The target was a DUF211 domain-containing protein from Thermoprotei, or possibly one domain of it, with this sequence: MIKRLVLDVLIPIKGPSIVDIAENLSRVKGVNAVNITVKEVDVETQNIIVVIEGENIDFGETRVLIEELGGVIHSVDQVVAGKKIVEVPREIYEEL

The starting binder was a nanobody (VHH) of 116 residues: QVQLQESGGGLVQAGGSLRLSCVASGRDTDDYSSVWFRQAPGKERKFVAAIIKENTYYAESVKGRFTISRDNAKNTVHLQMNSLKPEDTAVYYCHSIDLETYEKYWGKGTQVTVSS

The site lay mostly on two helical stretches of the target, Asp20 to Arg27 and Gly60 to Leu69, with Val28 and Asp58 in loops. It mixed nonpolar side chains, such as Val64 and Leu65, with charged ones. The binder's CDR2 loop spanned both stretches, while CDR1, CDR3 and nearby framework phenylalanines met the second. Numbering is sequential along each chain and follows no antibody scheme.

All structures and binding outcomes here were computed, not measured. Each candidate was made from, and compared with, the best design so far, called the reference.

The first candidate, T29L in CDR1, left predicted affinity essentially unchanged. Neither threonine nor leucine kept a steady contact with the target, so the extra nonpolar surface probably had nothing to bury itself against. The starting design remained the reference.

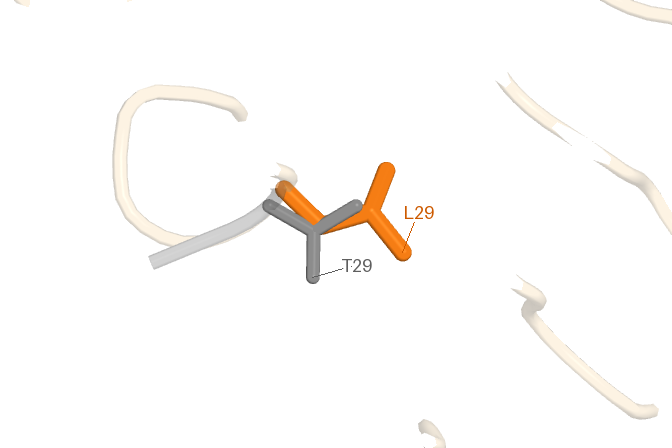
T29L is shown with the old side chain gray and the new one orange; target residues, blue in the close-ups, are too distant to be drawn here. The close-ups each come from a single predicted structure, whose polar contacts are dashed; the discussion ignores those that don't recur across predictions.

D98H, in CDR3, was predicted to bind about as well as the reference and was not kept. It removed a negative charge, but neither aspartate nor histidine engaged the target consistently, which may explain why the charge mattered so little.

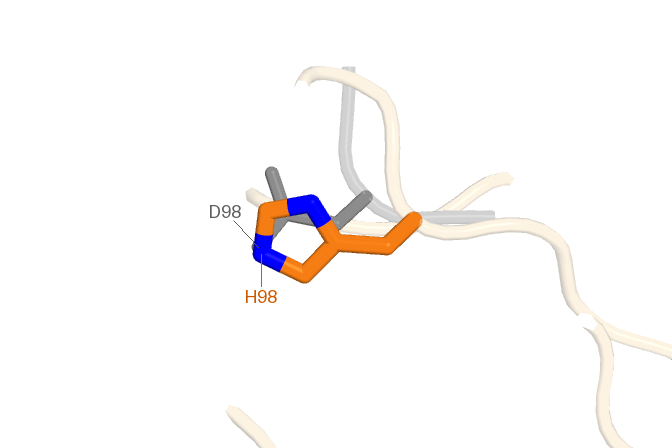
D98H is shown with no target residue near enough to draw.

The CDR2 pair N55Y/Y57F was predicted to impair binding severely. In the reference, binder Asn55 and Tyr57 both hydrogen-bonded to target Glu61, and Tyr57 also lay against target Asn24, Arg27, Val28 and Leu65. The candidate could not be placed reliably on the target. Phenylalanine keeps the ring but lacks the hydroxyl, and tyrosine is much bulkier than asparagine, so both links to Glu61 may have suffered.

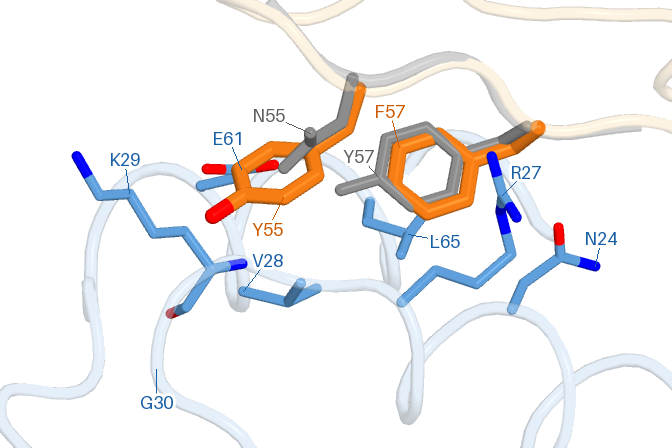
N55Y/Y57F is laid onto the reference pose beside target Asn24, Arg27, Val28, Lys29, Gly30, Glu61 and Leu65.

With S33R/V35I/I52Y/Y102H, predicted affinity fell sharply. Binder Ser33 had hydrogen-bonded to target Glu68, with its CDR1 neighbour Val35 against the same residue. Ile52 in CDR2 had covered target Glu61, Val64 and Leu65, and Tyr102 in CDR3 had rested on target Arg63 and Val64. No dependable complex emerged. Larger side chains at 33, 35 and 52 could have crowded the interface, though no single substitution could be blamed.

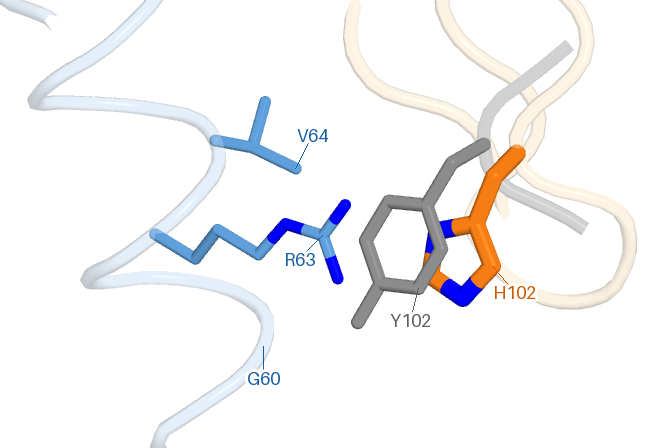
Y102H is overlaid on the reference pose with target Gly60, Arg63 and Val64.

Y57M alone was expected to give a weaker binder. Its position on the target was uncertain, so any explanation rests on what was removed. Methionine is nonpolar and flexible, offering neither tyrosine's flat ring between the target helices nor a hydroxyl for target Glu61. Hydrophobic character alone was apparently not enough at this CDR2 position, and Tyr57 stayed.

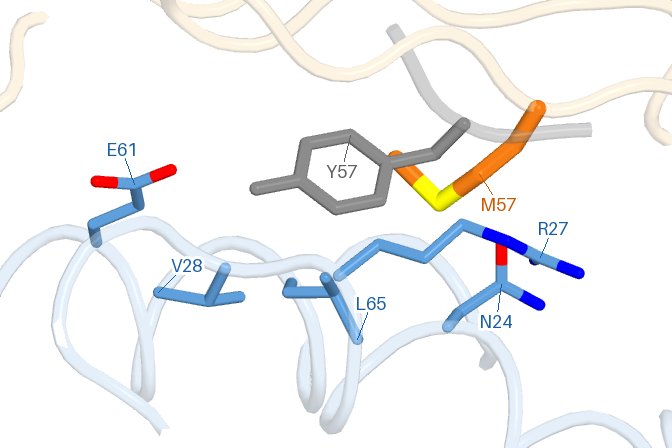
Y57M is shown among target Asn24, Arg27, Val28, Glu61 and Leu65.

K53R, in CDR2, was predicted to improve binding. The lysine had leaned against target Asp58 and formed a salt bridge with it. Arginine kept that bridge while its packing shifted to target Glu61. Its longer reach and broad, positively charged guanidinium group plausibly suited these neighbouring acids better than lysine's compact amine. This candidate became the reference.

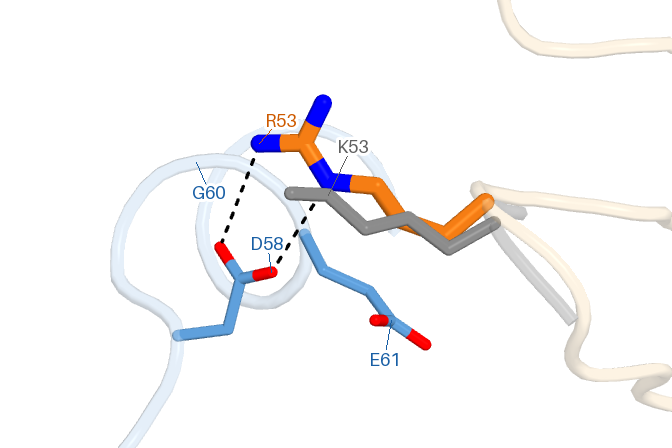
K53R is shown beside target Asp58, Gly60 and Glu61.

Predicted affinity rose with N55T/T56E/I97M/Y102G. In CDR2, Thr55 gave up the asparagine's hydrogen bond to target Glu61 and settled against target Arg27. Glu56 made a backbone hydrogen bond to Arg27, which Thr56 had shown in the starting design but not steadily in the reference. Binder Lys63 also no longer sat near the like charge of that arginine.

In CDR3, Met97 retained isoleucine's contacts with target Val64 and Glu68 and reached Glu67 as well. Gly102 only grazed target Arg63, giving up the tyrosine's packing, while binder Leu99 gained a backbone hydrogen bond to that residue. Removing the ring may have let the loop settle differently, but the individual contributions could not be separated. All four substitutions were carried forward.

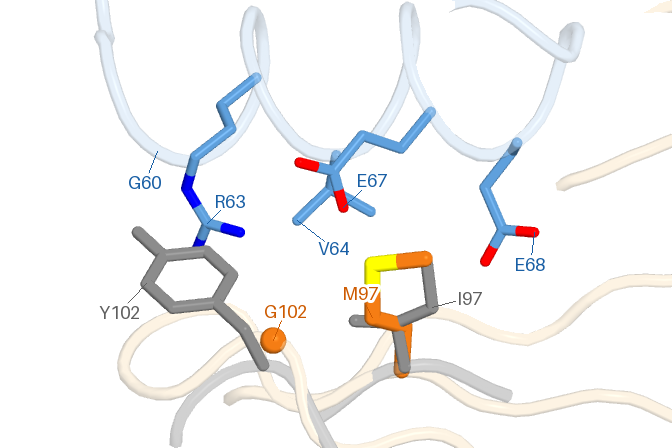
I97M/Y102G is shown with target Gly60, Arg63, Val64, Glu67 and Glu68.

S33N/M97H was predicted to bind far worse than this new reference. Both binder positions had met target Glu68, Ser33 through a hydrogen bond and Met97 as it stretched along the helix. The candidate had no trustworthy placement. Asparagine needs more room than serine, and a rigid histidine ring cannot follow a surface as methionine can, so either might have spoiled the fit.

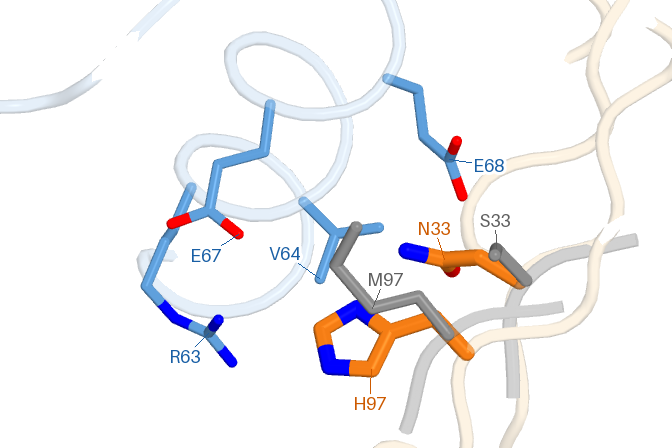
S33N/M97H is superimposed on the reference pose near target Arg63, Val64, Glu67 and Glu68.

I52L/Y58L, in CDR2, was expected to hurt binding greatly. Yet Leu52 still touched target Glu61, Val64 and Leu65, and Leu58 preserved the backbone hydrogen bond to target Asn24. The losses appeared elsewhere: binder Arg53 no longer lay against target Glu61, nor binder Met97 against target Glu68. Altered side-chain shapes may have nudged the binder, although these modest contact changes did not fully explain so large an effect.

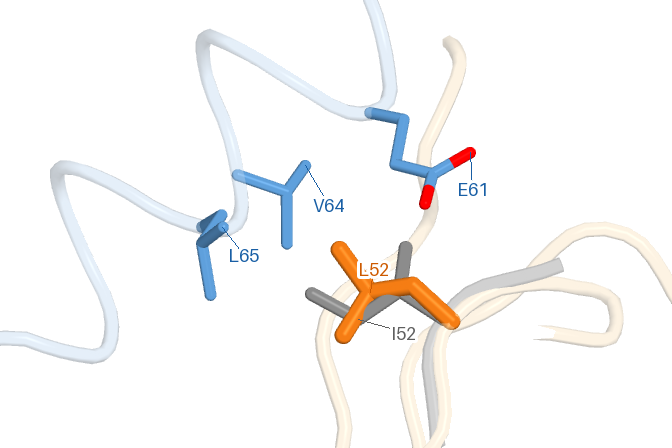
I52L is shown against target Glu61, Val64 and Leu65.

For Y57M/Y58D, predicted affinity fell steeply. The binder's adjacent tyrosines had supplied the ring bridging the target helices, a hydrogen bond to target Glu61 and a backbone bond to target Asn24. Without them, no convincing arrangement was found. Y57M had already been unfavorable in an earlier background, and aspartate at 58 may have added a penalty by bringing negative charge toward the helix carrying target Asp20 and Glu23.

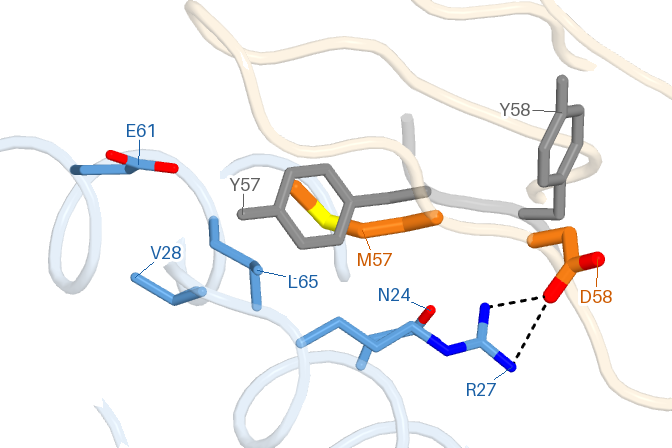
Y57M/Y58D is shown with target Asn24, Arg27, Val28, Glu61 and Leu65.

The candidate Y32R/L99R was expected to be a much weaker binder. Position 32 in CDR1 had no lasting target contact with either side chain. In CDR3, Arg99 kept the backbone hydrogen bond to target Arg63 but lost leucine's contact with target Val64. Replacing nonpolar packing with a positive charge near a target arginine was a plausible cost, though Y32R could also have disturbed the binder's own loop.

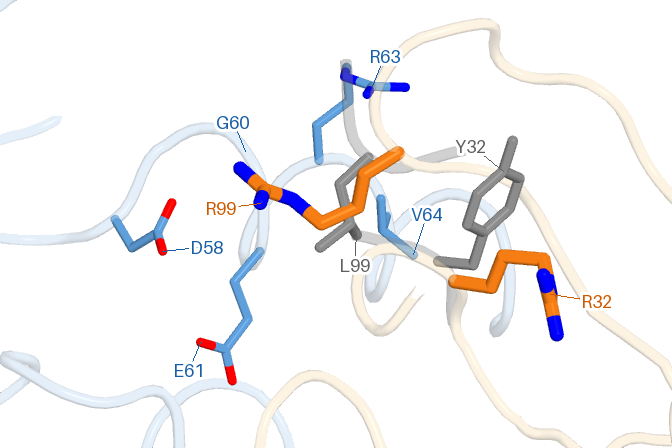
Y32R/L99R is shown with target Asp58, Gly60, Glu61, Arg63 and Val64.

R53K/T55S was predicted to impair binding substantially. Binder Lys53 still formed the salt bridge to target Asp58 and lay against both it and Glu61, but Ser55 merely brushed target Arg27, Lys29 and Glu61. Binder Glu56 lost its backbone bond to Arg27, binder Lys63 again approached that positive residue, and binder Met97 slipped off target Glu68. Threonine's methyl group may have helped seat CDR2, but the pair also undid the favorable K53R, so the cause remained ambiguous.

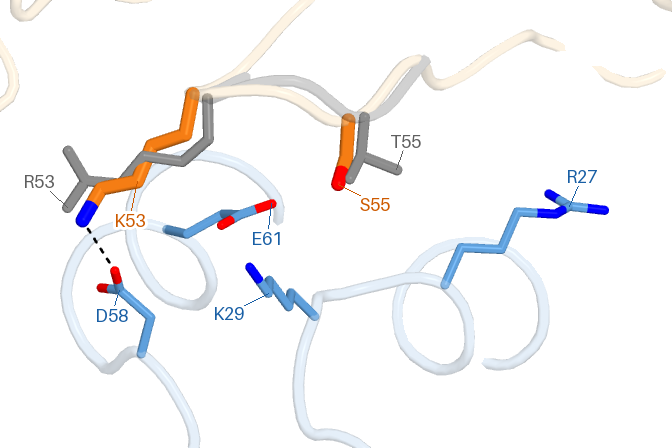
R53K/T55S is shown beside target Arg27, Lys29, Asp58 and Glu61.

D98H/L99I, in CDR3, was predicted to bind better. His98, like the aspartate before it, only skimmed target Arg63 and Val64. Ile99 retained the backbone bond to Arg63 and the contact with Val64, and also fitted against target Gly60. In the framework, binder Phe47 gained contact with target Glu68.

Glycine leaves a helix surface exposed, and isoleucine, which branches closer to the backbone than leucine, may have filled that space more snugly. The earlier neutral result for D98H pointed toward L99I, but it came from a different background and did not settle the matter. Both substitutions entered the reference.

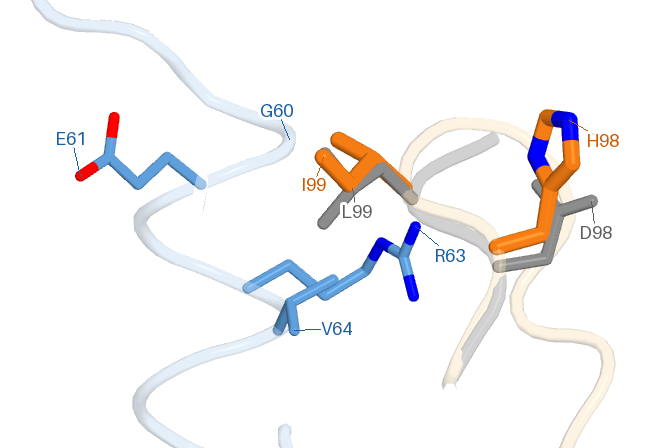
D98H/L99I is shown with target Gly60, Glu61, Arg63 and Val64.

I52T/E54R/Y57R/Y58N was expected to hurt binding badly. Binder Glu54 had made no steady contact, but Ile52 and Tyr57 had together covered target Val28, Val64 and Leu65, and Tyr58 had made the backbone bond to target Asn24. The remodelled CDR2 yielded no reliable complex. A small threonine and a charged arginine were probably poor partners for that nonpolar patch, although the other substitutions may have contributed.

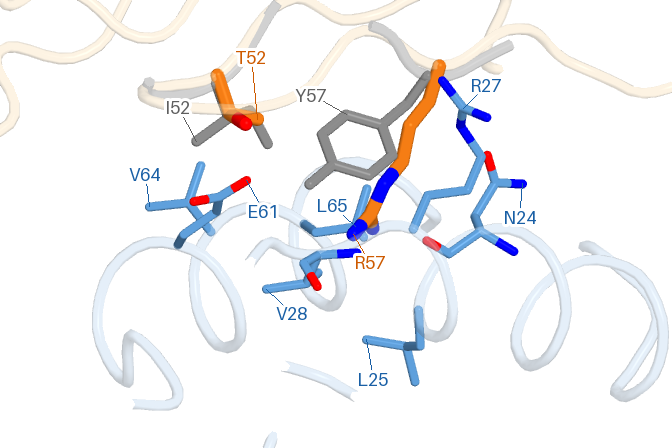
I52T/Y57R is laid onto the reference pose among target Asn24, Leu25, Arg27, Val28, Glu61, Val64 and Leu65.

With Y57E/I99Y, predicted affinity fell a long way. How this candidate would sit was unresolved. In the reference geometry, glutamate at 57 would replace a hydrogen-bond donor to target Glu61 with a repelling charge, while tyrosine at 99 might be too large for the space over target Gly60 and Val64. Either could account for the decline.

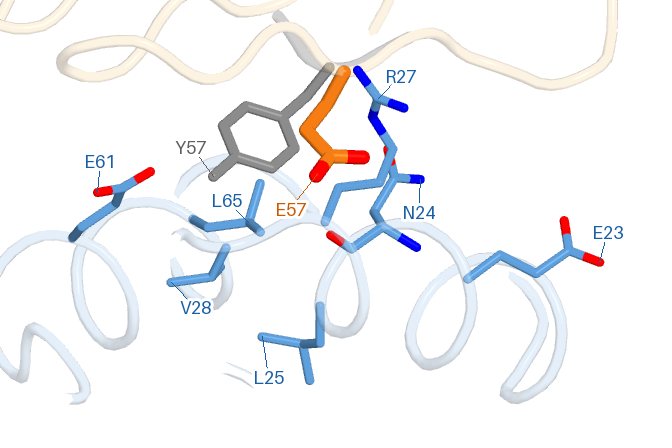
Y57E is overlaid on the reference pose with target Glu23, Asn24, Leu25, Arg27, Val28, Glu61 and Leu65.

R53A/I99F was predicted to bind much worse. Binder Ala53 still touched target Glu61 but could not form the salt bridge to target Asp58. Binder Phe99 kept the backbone bond to target Arg63 and the contact with Val64, but no longer covered Gly60. Elsewhere, binder Phe47 left target Glu68, and binder Tyr57 and Tyr58 lost their hydrogen bonds to target Glu61 and Asn24, respectively. Such scattered losses suggested that the whole interface had shifted.

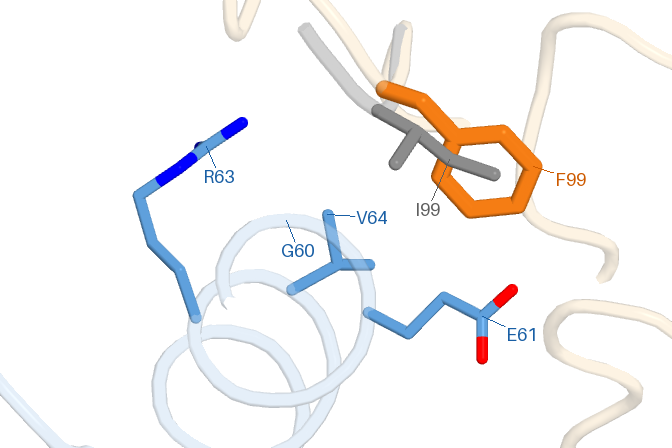
I99F is shown near target Gly60, Glu61, Arg63 and Val64.

The best design overall carried K53R/N55T/T56E/I97M/D98H/L99I/Y102G. It was predicted to bind far better than the starting nanobody, with a confidently modelled interface. Its sequence was: QVQLQESGGGLVQAGGSLRLSCVASGRDTDDYSSVWFRQAPGKERKFVAAIIRETEYYAESVKGRFTISRDNAKNTVHLQMNSLKPEDTAVYYCHSMHIETGEKYWGKGTQVTVSS

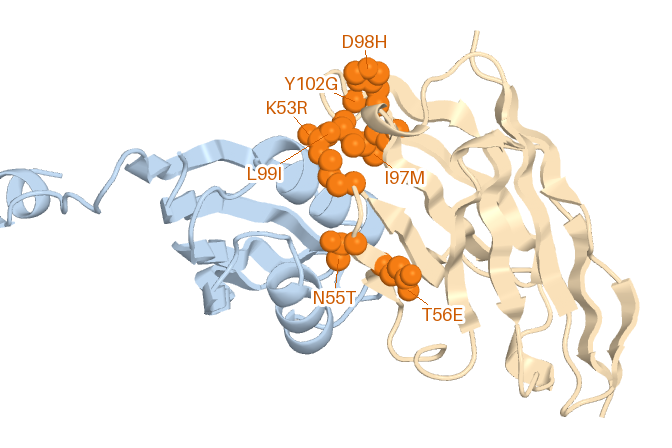
The final complex is shown with the target pale blue, the binder pale orange and the side chains that differ from the start as orange spheres.

Against this target, the predictions favored a CDR2 that matched both the nonpolar patch and its acidic rim. That meant binder Tyr57 bridging the helices and hydrogen-bonding to target Glu61, Ile52 over target Val64 and Leu65, and Arg53 paired with target Asp58. Binder Thr55 against target Arg27, and backbone bonds at binder positions 56 and 58, completed that side. In CDR3, the favored combinations placed flexible Met97 along the target helix and branched, nonpolar Ile99 over target Gly60 and Val64, with no ring required at 102. Target Glu68 was held by hydrogen bonds from the binder's small Ser33 and from His95, with binder Val35, Phe37 and Phe47 around it.

The predictions disfavored every candidate that replaced binder Tyr57, as well as combinations that enlarged Ser33, altered Ile52 or Tyr58, removed Arg53, or put a charged or aromatic side chain at 99. Most of those warnings came from grouped substitutions and are less certain for any single position. Even conservative exchanges moved predicted affinity in both directions, suggesting that side-chain shape mattered here alongside charge and polarity.